Side-chain swaps in a nanobody against Toxin PIN

The target is Toxin PIN from Bifidobacterium mongoliense: MFTAFLDANVLVPVHLCDTLLRCAEVDLYRPIWSTKVVEEAKRAICRVHPDLSESRVSWRFSNMNTAFPFSEISDKQWEGLVSGVHLPDQDDRHVVAAAAAAGADVIVTSNLKDFPVVELAEYSLEPVGPDTFLCDMLDLNPNAVQHAVRMQIRNLKRPPMSVDKLLGYLKRANVPEFVADYRSRFTD

The starting binder is a nanobody of 123 residues: DVQLVESGGGLVQPGGSLRLSCAASGRISSLYGMGWFRQAPGKEREFIGAIRLSTGVTYYALSEKGRFTISRDNSKNTLYLQMNSLRPEDTAVYYCAAARGRFLKYPEYIQYWGQGTLVTVSS

Co-folded model of the target and the binder:
Amino acid sequence: MFTAFLDANVLVPVHLCDTLLRCAEVDLYRPIWSTKVVEEAKRAICRVHPDLSESRVSWRFSNMNTAFPFSEISDKQWEGLVSGVHLPDQDDRHVVAAAAAAGADVIVTSNLKDFPVVELAEYSLEPVGPDTFLCDMLDLNPNAVQHAVRMQIRNLKRPPMSVDKLLGYLKRANVPEFVADYRSRFTD
Amino acid sequence: DVQLVESGGGLVQPGGSLRLSCAASGRISSLYGMGWFRQAPGKEREFIGAIRLSTGVTYYALSEKGRFTISRDNSKNTLYLQMNSLRPEDTAVYYCAAARGRFLKYPEYIQYWGQGTLVTVSS
């Protein structure tokens, strides 16, 4: 099955993260992340939302791992690969090492400039933005994506959420082409 | 629609080389990438490698490192697979594949297939 490593920055926005994982629940792809990426995402969420307790943030990622019990890879699986990885930002080398060790096909990241296509090709990896990735899911199976979005909305009851409101949150989370493409297919 | 026609298969001795060609025609501007698969008797189609058409960047299955090379001729819309140091276990039907998305490694995500060309590696 097509396997995507989710970089920390696509795990931080709650609705984007949920949409990505709902697409995985309907078997559009297999999600992978590392322990290190989860810790980076937790720290970033706590900085952006200082009102959220650390236990509530940890609970979100615990639920994520319960839903996807084979998606988190440990540091031991990738740490030996890090020294061979060449990137503009040395702090992102662990992402490539972990994705390669897990046999991922793509790295889904909002920070494409830190993942040069040529460097990732050596590991059979391709960098992709979350907007492009979600559009690819729509092209692959539009009905499965619609089902995933409907399930996401059904789970959001406090407050209740419409499709249009969710799409608004997603647009602000930097997936505007996905939002436009979804609306073009399902507004009838 | 997109049409893919492979050629260049045949019988070759162990240690030999062979170059496969795939001519693409039709609405090829909509394609994200093209690649090669093979299917040995009784096995599933196995990814060999692919090229991203917008960048020309090639990538390969890790198991095929070093022996196979993918290239293309943009003026003829032709994809090539150069196979070197061939072994009997390379005997298979080789398929050209094209996709509108980045999911080139898995047969279930491929939109367009060629007819296949048989490669037999035997003395």

The site combines the target's N-terminal M1 and F2, the stretch from V117 to V128, and a helix carrying M137 and L140, with acidic groups at D105, E126 and D136. The binder's CDR3 covers much of it, while CDR1, CDR2 and the adjoining framework meet target V117, S124 and E126. Numbering runs sequentially along each chain and follows no antibody scheme. All structures and binding effects here are computed, and none is measured.

Each step makes a swap in the parent sequence, the best design so far. The first, L104Y in CDR3, is predicted to boost binding greatly. The leucine has no lasting contact with the target, whereas the tyrosine lies against target E126. Binder Y59 also settles against E126, while binder Y32 and R102 give up their packing there and binder K105 its packing with target S124. The larger aromatic side chain probably allows a better fit around the glutamate, and the swap is kept.

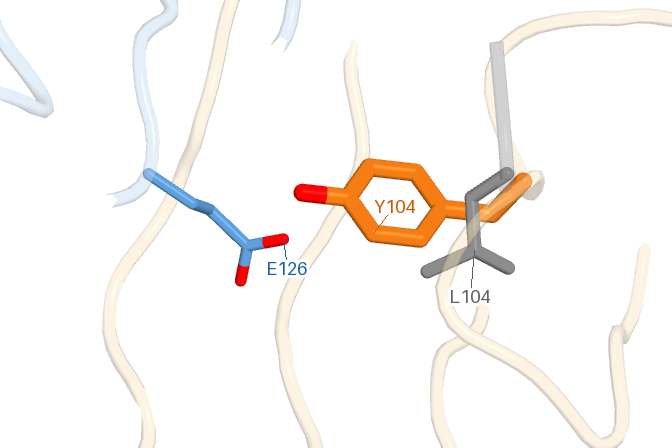
L104Y beside target E126, with the old side chain in gray, the new one in orange and the target residue in blue. In every panel, a dashed line is a polar contact in that particular model; the text goes by what most predictions agree on, which may be fewer bonds.

Taken on its own, Y106F in CDR3 appears to disfavor binding in the model. Either ring rests against target M1, F2 and D105, but only tyrosine hydrogen-bonds to the M1 backbone and to D105. Since the packing survives, the missing hydroxyl is the likely cost. The parent sequence keeps Y106.

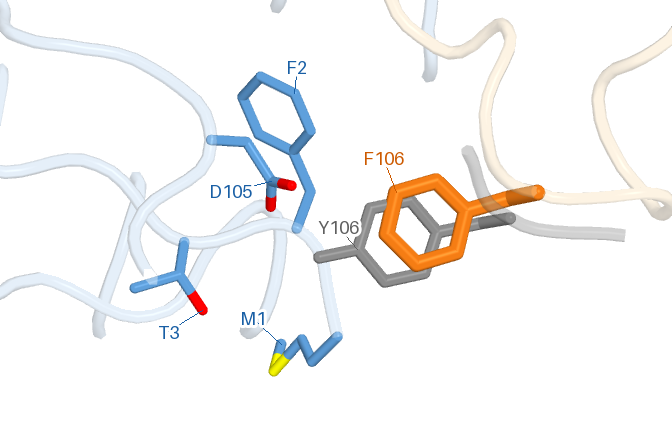
Y106F with target M1, F2, T3 and D105.

The next step evaluates Y59F in CDR2, which hurts predicted binding badly. The tyrosine lies across target A121, S124 and E126. Phenylalanine trades S124 for L125, and binder Y104 comes away from E126. The hydroxyl may help position the ring, although it has no evident hydrogen bond to the target. The swap is dropped.

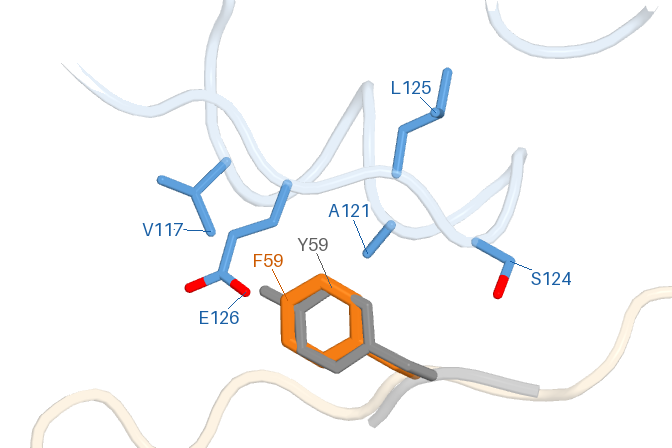
Y59F with target V117, A121, S124, L125 and E126.

It would seem that G33A in CDR1 leaves predicted affinity higher. Neither residue is in steady contact with the target, so contacts do not explain the gain. Alanine may restrain the backbone or fill a small space within the binder. The parent sequence now carries L104Y/G33A.

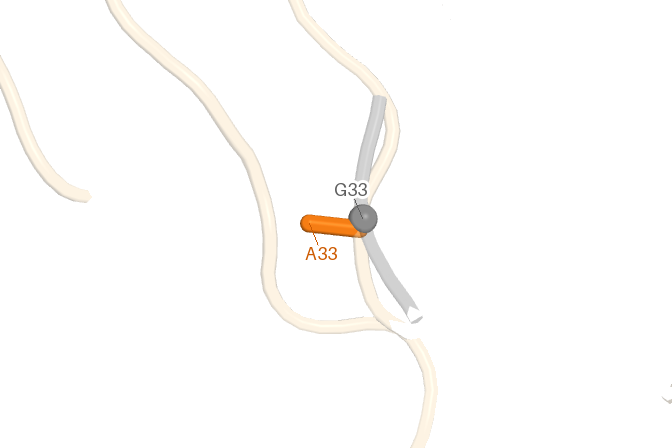
G33A, with no target residue near enough to draw.

Swapped into the parent sequence, Y109V is predicted to impair binding severely. This CDR3 tyrosine leans on target L140, which the shorter valine fails to reach, and binder R102 also loses contact with target V106. Covering the exposed leucine seems to require a longer side chain, and Y109 stays.

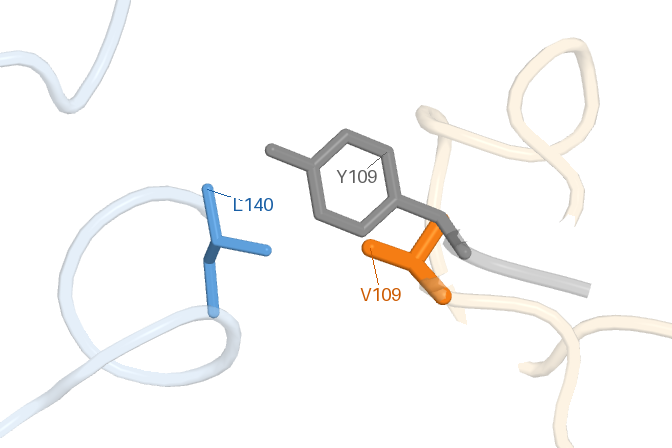
Y109V with target L140.

By itself, T58M in CDR2 appears neutral for modelled binding. Threonine and methionine both only graze target A121, so the added length and hydrophobic surface apparently find little to engage. The swap is not carried forward.

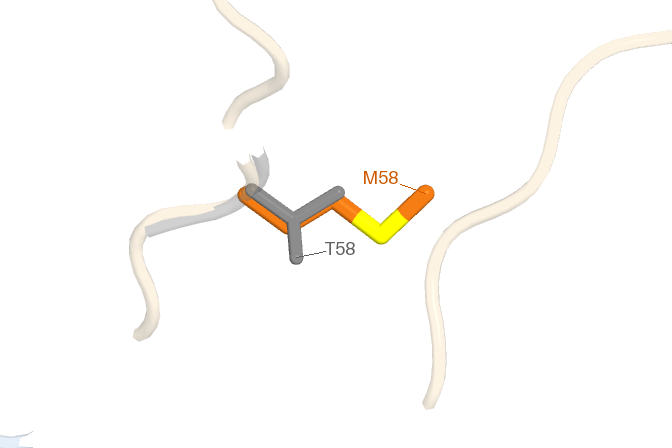
T58M, with no target residue close enough to show.

R52V, also in CDR2, neither clearly helps nor hurts computed binding. The arginine forms a salt bridge with target E126, which valine merely brushes. The bridge may be dispensable because binder R102 also pairs with that glutamate, and because pairing charges costs some of their hydration. The parent sequence retains R52.

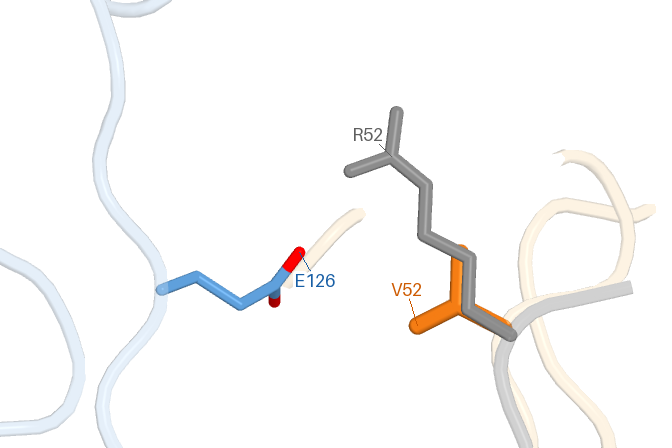
R52V with target E126.

F103Y in CDR3 seems to leave predicted affinity about where it was. Phenylalanine sits among target F2, D136, M137 and L140, while tyrosine holds on to just F2 and L140. An aromatic ring spanning those hydrophobic residues may supply most of what this position offers. F103 remains.

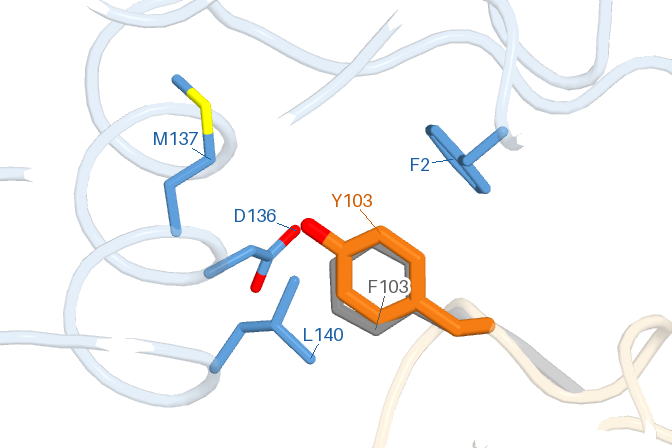
F103Y with target F2, D136, M137 and L140.

Placed in the parent sequence, Y106E sharply impairs modelled binding. Glutamate still touches target M1 and F2, but it loses the tyrosine's hydrogen bonds and brings a negative charge close to target D105. The binder shifts, separating its Y32 and R52 from target E126 and its V57 from target V117, though its R102 gains packing with target D136. Charge repulsion plausibly drives the movement, and the swap is rejected.

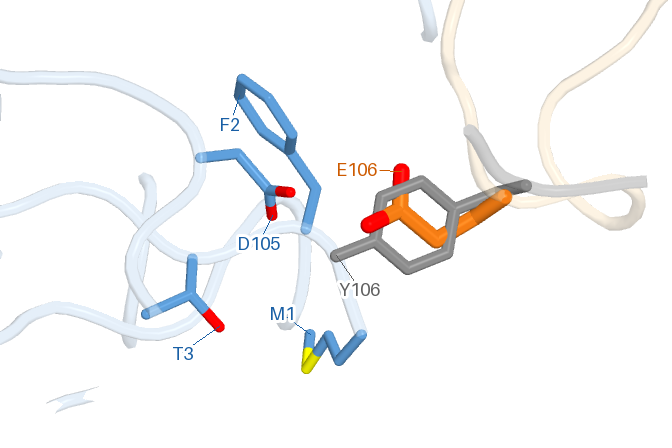
Y106E with target M1, F2, T3 and D105.

Taken again, now with A33 in the binder, Y59F appears to disfavor predicted binding, plainly though less steeply than before. The ring keeps target A121 and E126 and again loses S124, but this time binder Y104 holds its contact. The loss common to both steps suggests that the hydroxyl helps seat the side chain by the serine. Y59 stays.

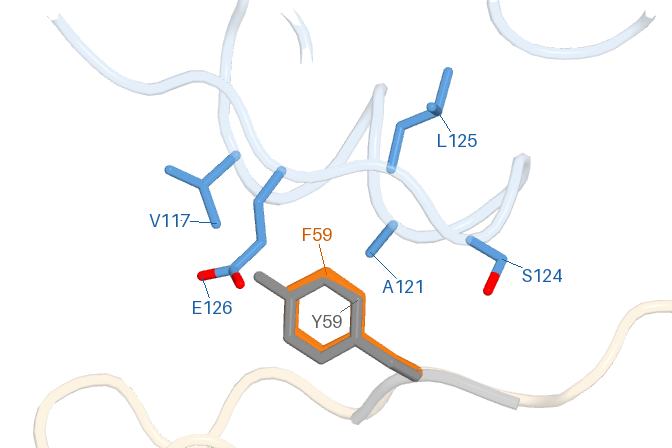
Y59F with target residues V117, A121 and S124 through E126.

The following step tests F103T, which hurts computed binding. Threonine reaches only target F2, giving up D136, M137 and L140, and new packing between binder R102 and target E126 does not compensate. Given that tyrosine is tolerated here, the problem is more likely the missing ring than the added hydroxyl. The swap is set aside.

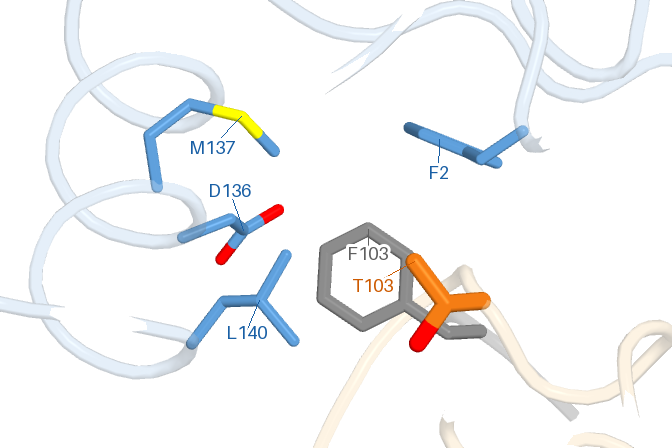
F103T with target F2, D136, M137 and L140.

It would seem that Y106R leaves modelled affinity lower. Arginine stays against target M1 and F2, forms a salt bridge with D105 and hydrogen-bonds to the backbone of target G103, but the bond to the M1 backbone is gone. Binder Y109 replaces binder R102 against F2, and binder Y104 loses its packing with target E126. A complementary charge apparently cannot make up for the fit of the ring and hydroxyl, so Y106 is retained.

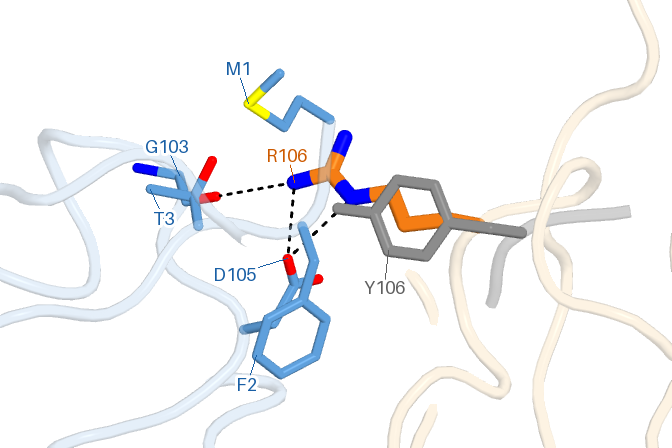
Y106R with target M1, F2, T3, G103 and D105.

Introduced into the parent sequence, Y59K is predicted to weaken binding greatly. Where the ring lies over target A121, S124 and E126, lysine only skims S124, L125 and E126. The pose changes: binder V57 and L62 leave target V117 and Y123, and binder Y60 loses its backbone hydrogen bond to S124. Binder Y109 picks up target F2 and a hydrogen bond to the backbone of target L28. A flexible chain seems unable to anchor this side of the interface, and the swap is discarded.

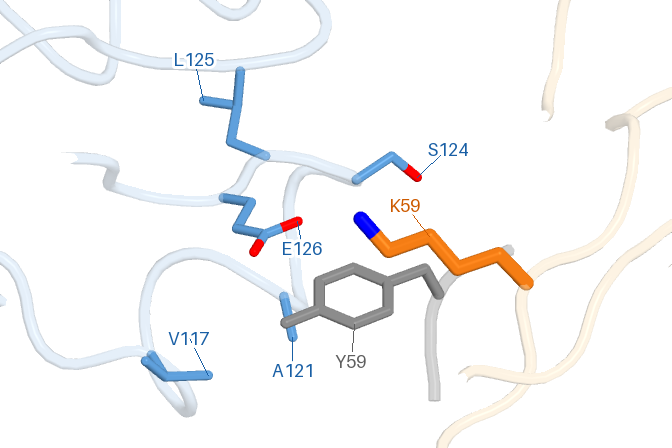
Y59K with target V117, A121, S124, L125 and E126.

On its own, Y32R in CDR1 appears to disfavor binding strongly in the model. The tyrosine hydrogen-bonds to target E126, while arginine, despite its positive charge, finds no stable partner on the target. The binder moves, pulling its V57 off target V117 and its Y59 off target A121 and S124, as its Y104 and Y109 come against target F2. Y32 may therefore help set the binder's orientation, and it stays.

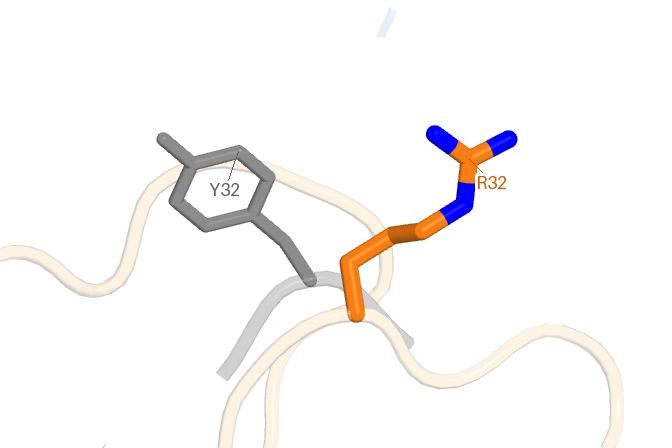
Y32R, with the old binder laid onto the new pose and no target residue near enough to draw.

Binding is also computed for R102K in CDR3, which hurts it. Lysine preserves the salt bridges to target E126 and D136 and the contacts with V106 and V128, but it no longer touches target F2. Charge alone seems insufficient, and arginine's broad, flat end probably adds useful packing. The parent sequence keeps R102.

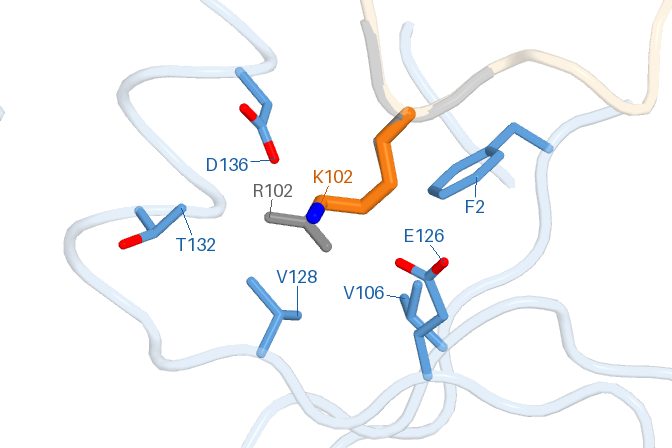
R102K with target F2, V106, E126, V128, T132 and D136.

The best design overall is L104Y/G33A, which has a confidently modelled interface and is predicted to bind far better than the start: DVQLVESGGGLVQPGGSLRLSCAASGRISSLYAMGWFRQAPGKEREFIGAIRLSTGVTYYALSEKGRFTISRDNSKNTLYLQMNSLRPEDTAVYYCAAARGRFYKYPEYIQYWGQGTLVTVSS

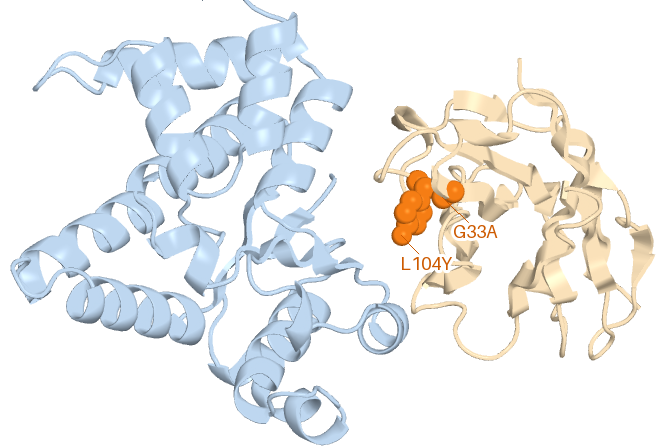
The whole final complex, with the target in pale blue, the binder in pale orange and the side chains changed by L104Y/G33A as orange spheres.

Against this target, the predictions favor aromatic side chains with well-placed polar groups. Around target S124 and E126, they favor tyrosine at binder positions 32, 59 and 104. Across target M1, F2 and L140, they favor an aromatic ring at binder 103 and tyrosines at 106 and 109, with Y106 also hydrogen-bonding to target M1 and D105. Binder 102 does better as arginine, which combines salt bridges with packing, and 33 does better as alanine than as glycine. Binder positions 52 and 58 tolerate the swaps tried.

The predictions argue against shrinking binder 103 or 109, removing the hydroxyl at 59 or 106, and placing an acid beside target D105. Although the site is acidic, they also disfavor trading the binder's tyrosines at 32, 59 or 106 for a positive charge.